Biochemist: The target is the protein component of ribonuclease P from Alphaproteobacteria: MHILKKRSDFLKAAKGLKYVSRGFVLQSIKHHENVEQNIRIGFTASKKVGNAVKRNRAKRRLRALARDVALKYASNGFDYVFVARKNILNMDYAALEQEVAKATKHLERARNKLK

The starting design is a 94-residue minibinder: DEDLSDDEIDELLFQLVEAAYALGDPRDIRRFLRRNPRIRRALLRALGGDDEDDDEKLARLMRAAERQGVNAFGSVYAAFQIGDEEYLAALLAQ

Folding the sequences together gives this model.
Amino acid sequence: MHILKKRSDFLKAAKGLKYVSRGFVLQSIKHHENVEQNIRIGFTASKKVGNAVKRNRAKRRLRALARDVALKYASNGFDYVFVARKNILNMDYAALEQEVAKATKHLERARNKLK
Amino acid sequence: DEDLSDDEIDELLFQLVEAAYALGDPRDIRRFLRRNPRIRRALLRALGGDDEDDDEKLARLMRAAERQGVNAFGSVYAAFQIGDEEYLAALLAQ
């Protein structure tokens, strides 16, 4: 799992397909700079999540969910960005696992309809 | 309430996006907004733009929805989470 860090990569993913869940927004785009055809995942948090401690906790939860769930359904050659929402701090991890699977599968189905 | 709090706007926008995913058609979303005036107010607050009236804001969003489908409403929600009006304008211009 390659971690996105550049602001420009986040901005490009933000123009892609989106799924809104109670705990996060998931964004995805095919990124022409991903020449290795790997999966790249970025993590950010809404300022509405709270202070830096809360935002970092939210991002840690999303990184674990990406490793444990999103990579099972994500496609090579695509960038994914999770934007943490406030509710992520109060949701059960098992519930978040279900939402991440649902979100990632949604983006796959939406992408295939564009073909 | 005269003014919606950020938490109220967040929840109302989430309800809009859920409805948009279920309905799939921008015309059905127009009807949904007419039947749900608090959600419509939350959307207008999230769209920002001091130099546009409410009808202009909605028209711009609905044109984006014609091009992007329901993804346009996800974009409004994502921009609201970030709090960046320039970001929203860029998303809707696509």

Where do they meet?

Structural biologist: The structures and binding effects here are all computed predictions, not experimental findings. Binder helices 1, 5 and 6 cover target strands bearing V20, V25 and V83, bordered by basic K18, R22, K48 and R85. The binder's F14, V17 and Y77 gather around target V20, while its acidic residues pair with the positive rim.

Biochemist: What is your best estimate for the first trial, G to V at position 74 and Q to Y at position 81 of the binder: does it strengthen, weaken or preserve binding?

Structural biologist: Weakens, by this estimate. Binder G74 grazes target K18 and V20, and Q81 hydrogen-bonds to target S46. Both edits add bulk, but the variant has no reliable placement to show which matters. The start remains the running best.

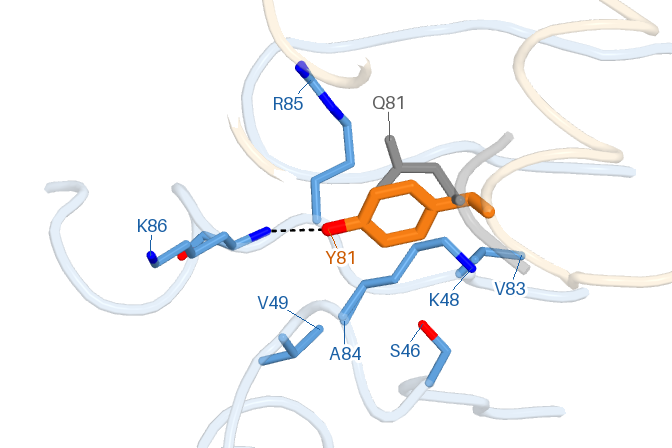
Q to Y at position 81 near target S46, K48 and R85, with the old side chain gray, the new orange and target residues blue. Dashes in these pictures mark polar contacts in a single prediction; some don't hold up in repeat predictions, and the text doesn't count them.

Biochemist: Is the interaction likely to be reinforced by E to F at position 11 and V to A at position 17?

Structural biologist: No, likely undermined severely. Phenylalanine cannot keep E11's salt bridge to target R22, and alanine offers less surface to target V20. Either could matter, though the new arrangement is uncertain.

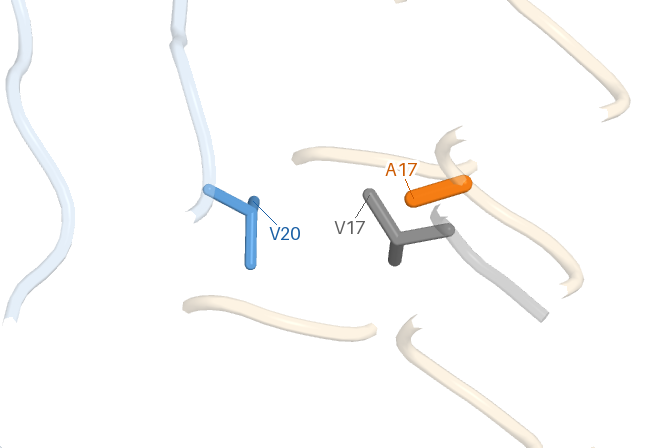
V to A at position 17, beside target V20.

Biochemist: For F to L at position 14 and Y to I at position 21, which way does binding move, if at all?

Structural biologist: Sharply downward, as predicted. Binder F14 lies against target V20, S21 and R22, while Y21 rests on target Y19 and hydrogen-bonds to the neighboring backbone. No dependable pose emerges, but smaller aliphatic groups plausibly lack the rings' reach, and isoleucine has no hydroxyl.

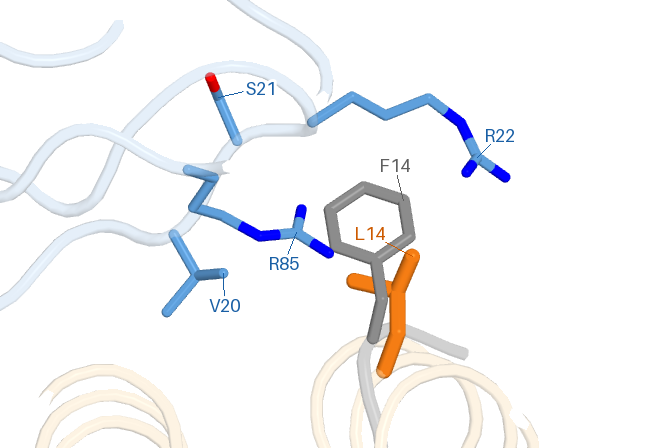
F to L at position 14, with target V20, S21 and R22.

Biochemist: Does E to F at position 11 with Y to F at position 21 strengthen, weaken or preserve binding?

Structural biologist: Weakens, by this estimate. The edits remove the charge facing target R22 and the hydroxyl that bonds to the backbone of target K18 and V20. Lost polar pairing is a reasonable inference, although the pose is unresolved.

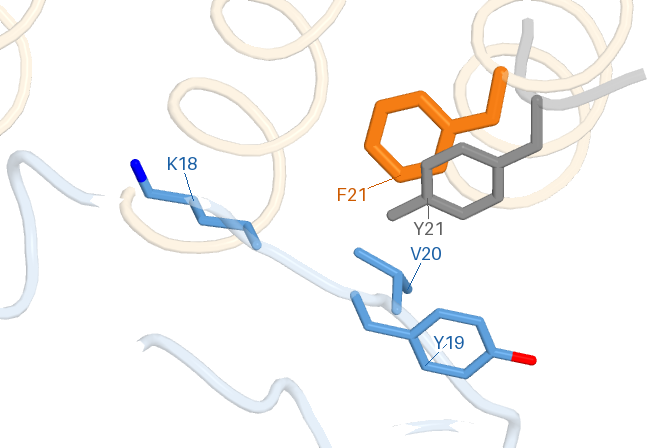
Y to F at position 21, with target K18, Y19 and V20.

Biochemist: Is the interaction likely to be reinforced by A to E at position 22 and Q to Y at position 81?

Structural biologist: Yes, likely reinforced, and both edits enter the running best. Where glutamine engages only target S46, tyrosine spreads across S46, K48 and R85 and bonds to the K86 backbone. Binder Y87 gains contacts, while D6 and D7 lose their salt bridges. E22 makes no lasting contact. This hints that valine at 74 is the first trial's problem, though an indirect benefit from E22 remains possible.

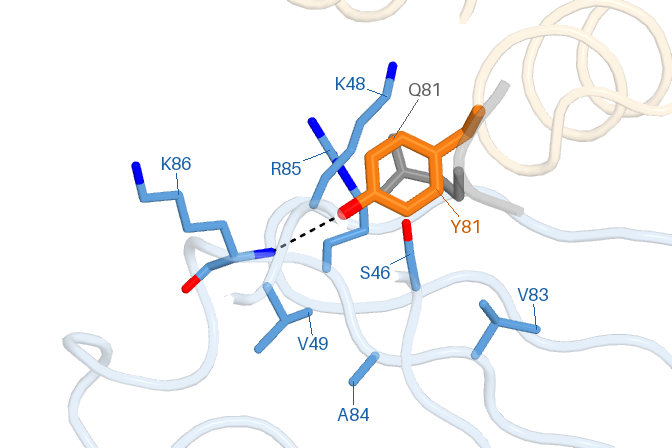
Q to Y at position 81, with target S46, K48, R85 and K86.

Biochemist: For L to A at position 43 and A to M at position 78, what is the direction of any change?

Structural biologist: Upward: predicted binding improves, and both are carried forward. Binder A78 meets only target K18, whereas methionine also reaches V25 and V83, suggesting that its flexible, nonpolar chain fills space over the strands. Position 43 stays off the interface, but its contribution is not isolated. Binder D7 also regains its bridge to target K86.

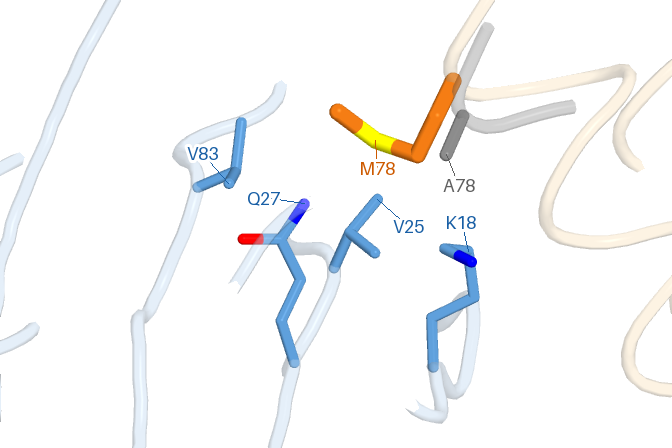
A to M at position 78, with target K18, V25 and V83.

Biochemist: What is your estimate for D to S at position 10 and S to Q at position 75: stronger, weaker or unchanged?

Structural biologist: Much weaker than the running best, by this estimate. Serine gives up D10's salt bridge to target R85, and glutamine leans on target K18 without S75's hydrogen bond. Both basic residues lose a polar partner, which may explain the drop.

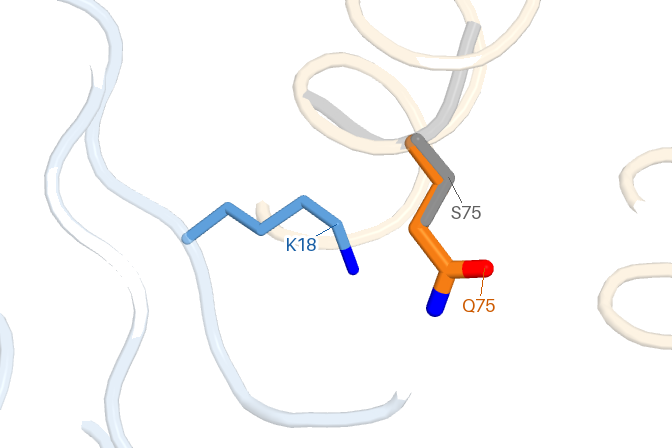
S to Q at position 75, beside target K18.

Biochemist: Are N to T at position 71 and L to M at position 91 likely to reinforce the interaction?

Structural biologist: No, it is likely undermined badly. Threonine still touches target L17 but loses asparagine's bond to the K18 backbone, perhaps through shorter reach. On helix 6, methionine fails to keep leucine's contact with target K15, and the whole binder shifts.

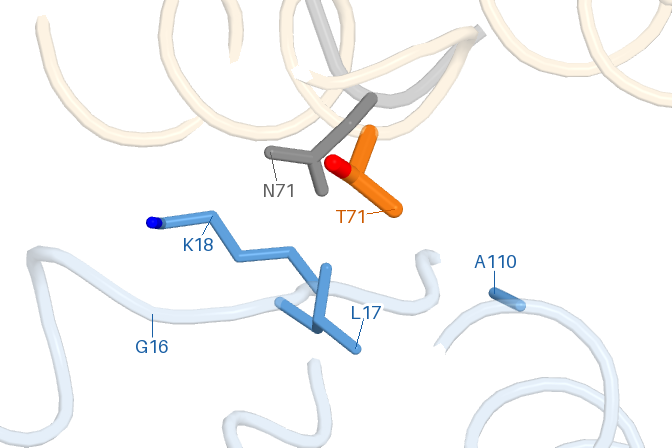
N to T at position 71, with target G16, L17 and K18.

Biochemist: Which direction does binding take with Y to F at position 21 and N to K at position 71?

Structural biologist: Steeply downward, in the prediction. Binder Y21 and N71 hydrogen-bond to the target backbone at V20 and K18, respectively. Phenylalanine cannot do that, and lysine may be unwelcome on this positive surface, but there is no trustworthy pose to check.

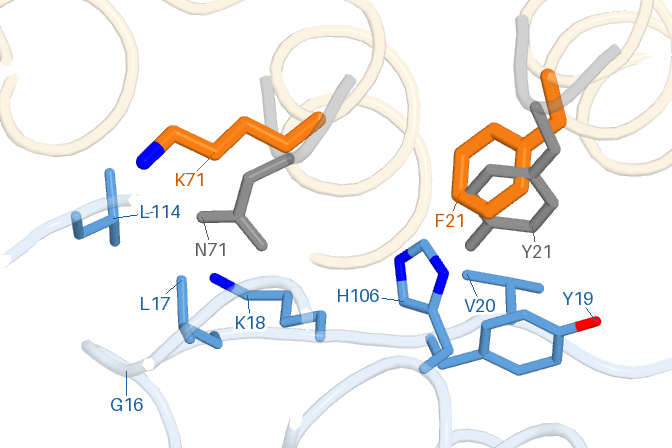
Y to F at position 21 and N to K at position 71, along target L17 to V20.

Biochemist: Does D to S at position 6 with N to L at position 71 strengthen, weaken or preserve binding?

Structural biologist: Weakens it greatly, by this estimate, leaving the placement uncertain. Binder D6 now only brushes target K48, so suspicion falls on leucine, which resembles asparagine in size but lacks its hydrogen-bonding amide. The paired edits leave that unproven.

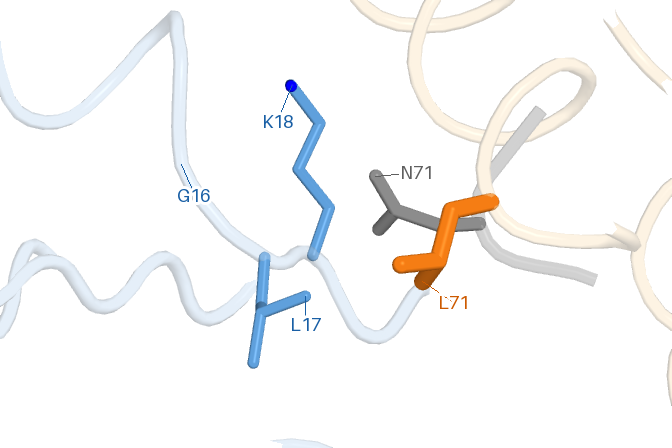
N to L at position 71, with target G16, L17 and K18.

Biochemist: Is the interaction likely to be reinforced by E to N at position 11 and Y to T at position 21?

Structural biologist: No, likely undermined heavily. Binder E11 pairs with target R22, and Y21 engages target Y19, V20 and H106. Neither shorter replacement holds a consistent contact, which probably loosens helix 1.

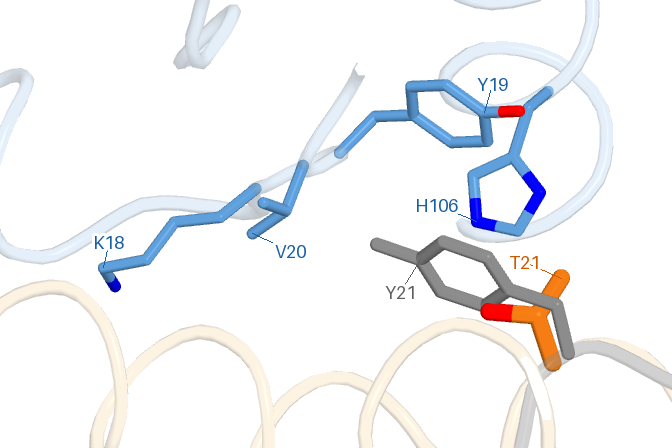
Y to T at position 21, with target Y19, V20 and H106.

Biochemist: For Y to T at position 77 and Q to V at position 94, which way does binding go?

Structural biologist: Downward: modelled binding deteriorates greatly, with no clear docking position. The binder's terminal Q94 merely skims target K15, but Y77 covers target V20 and V25 and hydrogen-bonds to R85. Threonine is probably too small to span that patch.

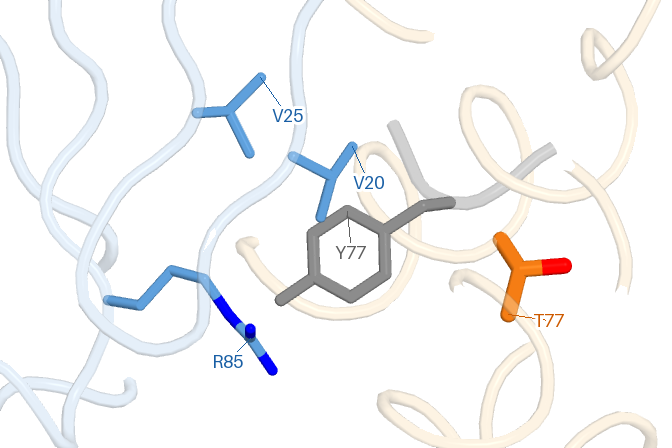
Y to T at position 77, with target V20, V25 and R85.

Biochemist: Would Y to E at position 77 and Y to L at position 81 strengthen, weaken or preserve binding?

Structural biologist: Weaken it drastically, by this estimate. Glutamate would put charge beside the target's valines, and leucine cannot replace the tyrosine hydroxyl at 81, a residue now bonded to target S46 and A84. Without a settled pose, these remain chemical inferences.

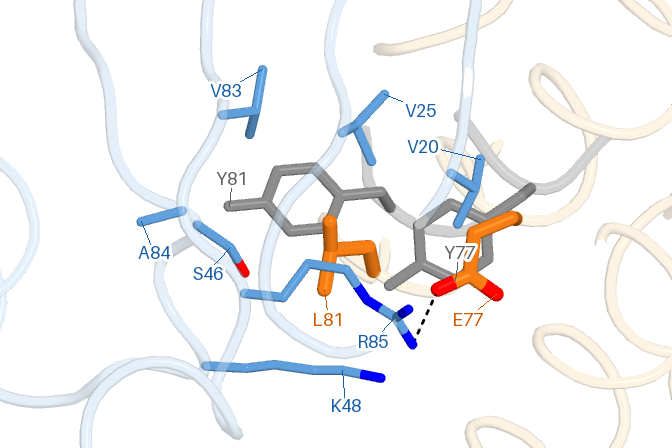
Y to E at position 77 and Y to L at position 81, with target V20, V25, S46 and R85.

Biochemist: Is reinforcement likely from D to S at position 10 and Y to N at position 21?

Structural biologist: No, binding is likely undermined severely. The salt bridge to target R85 disappears, and asparagine hardly reaches target Y19 and H106, missing the V20 backbone bond. Polarity without tyrosine's length seems insufficient.

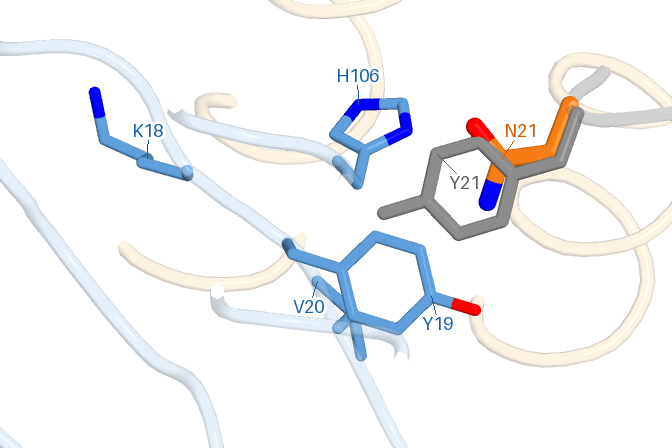
Y to N at position 21, with target Y19, V20 and H106.

Biochemist: For D to V at position 10 and N to D at position 71, what is the direction?

Structural biologist: Far downward, as computed. Aspartate keeps N71's contacts and adds a salt bridge to target K18, but valine forfeits the bridge to target R85, and binder D7, M78 and Y81 lose contacts too. The new charge pair apparently cannot compensate.

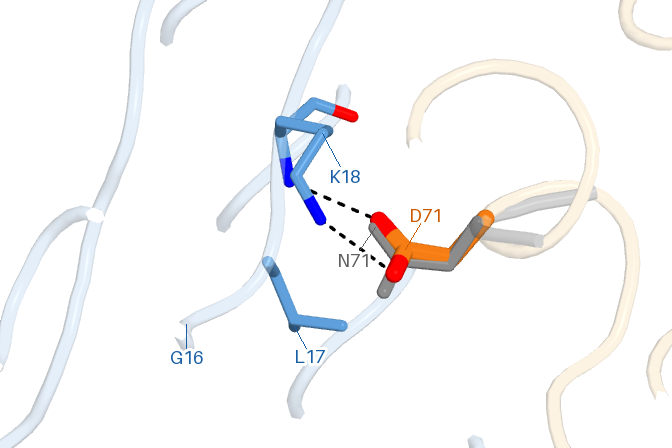
N to D at position 71, with target L17 and K18.

Biochemist: What is your estimate for Y to F at position 21 and Y to W at position 77?

Structural biologist: Binding weakens greatly, by this estimate. Both remain aromatic but lose the hydroxyls suited to bonding with the target's V20 backbone and R85. Tryptophan may also crowd the site, though the variant cannot be placed reliably.

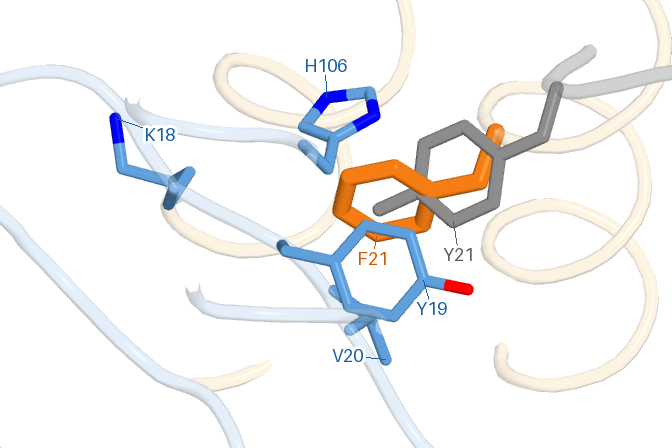
Y to F at position 21, laid onto the earlier design's pose, with target Y19, V20 and H106.

Biochemist: Is the interaction likely to be reinforced by A to G at position 79 and I to T at position 82?

Structural biologist: Yes, likely reinforced, and both join the running best. Neither helix 5 position has a persistent target contact before or after, so the contacts do not explain the gain.

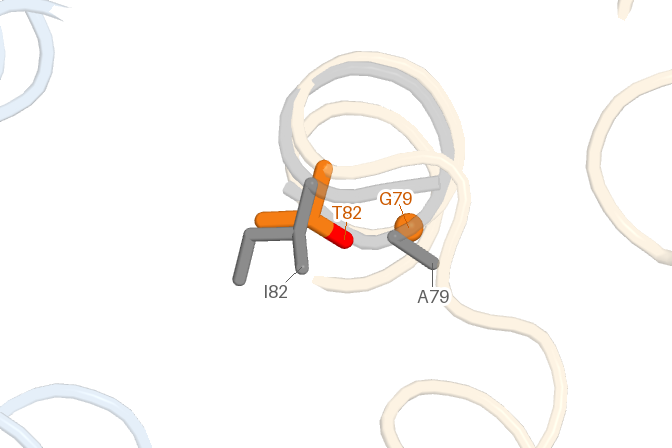
A to G at position 79 and I to T at position 82, with no target residue close enough to draw.

Biochemist: For E to L at position 11 and F to W at position 14, which way does binding move?

Structural biologist: Downward: predicted binding deteriorates sharply, so neither is kept. Leucine loses the salt bridge to target R22. Tryptophan retains phenylalanine's contacts with target R22 and R85 but leaves V20 and S21, suggesting a poorer fit for the larger ring.

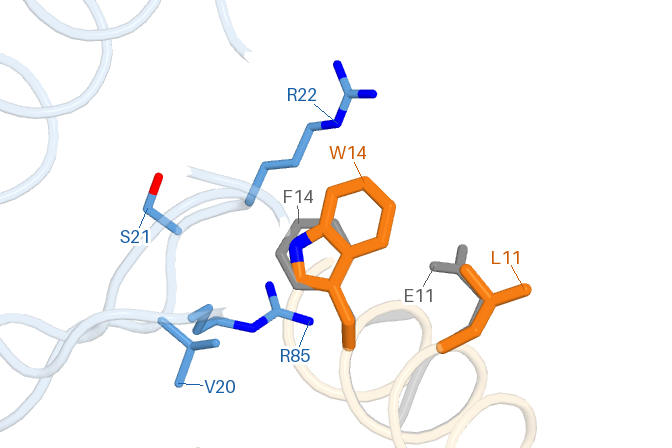
E to L at position 11 and F to W at position 14, with target V20, S21, R22 and R85.

Biochemist: Which design is best overall?

Structural biologist: The one carrying E22, A43, M78, G79, Y81 and T82. It is predicted to bind far better than the start, with a confidently modelled interface: DEDLSDDEIDELLFQLVEAAYELGDPRDIRRFLRRNPRIRRAALRALGGDDEDDDEKLARLMRAAERQGVNAFGSVYMGFYTGDEEYLAALLAQ

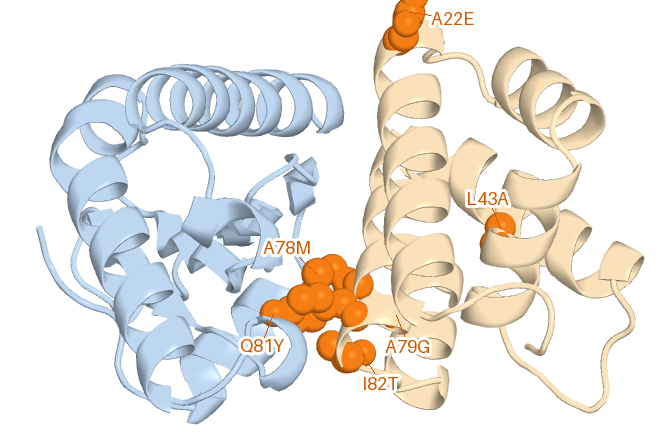
The final complex, with the target pale blue, the binder pale orange and side chains that differ from the start as orange spheres.

Biochemist: So what does this target want from a binder?

Structural biologist: The predictions favor nonpolar cover for its strand valines, supplied by binder F14, V17, Y77 and the long M78, with Y81 extending to the target's S46 loop. Around that core they favor well-placed polar groups: tyrosine at 21 and asparagine at 71 for the target backbone, serine at 75 for target K18, and acids at 10 and 11 for target R85 and R22. Because the edits come in pairs, each individual preference is an inference. The predictions argue against neutralizing those acids, shrinking the tyrosines or removing their hydroxyls, and assuming that a larger aromatic ring will fit better.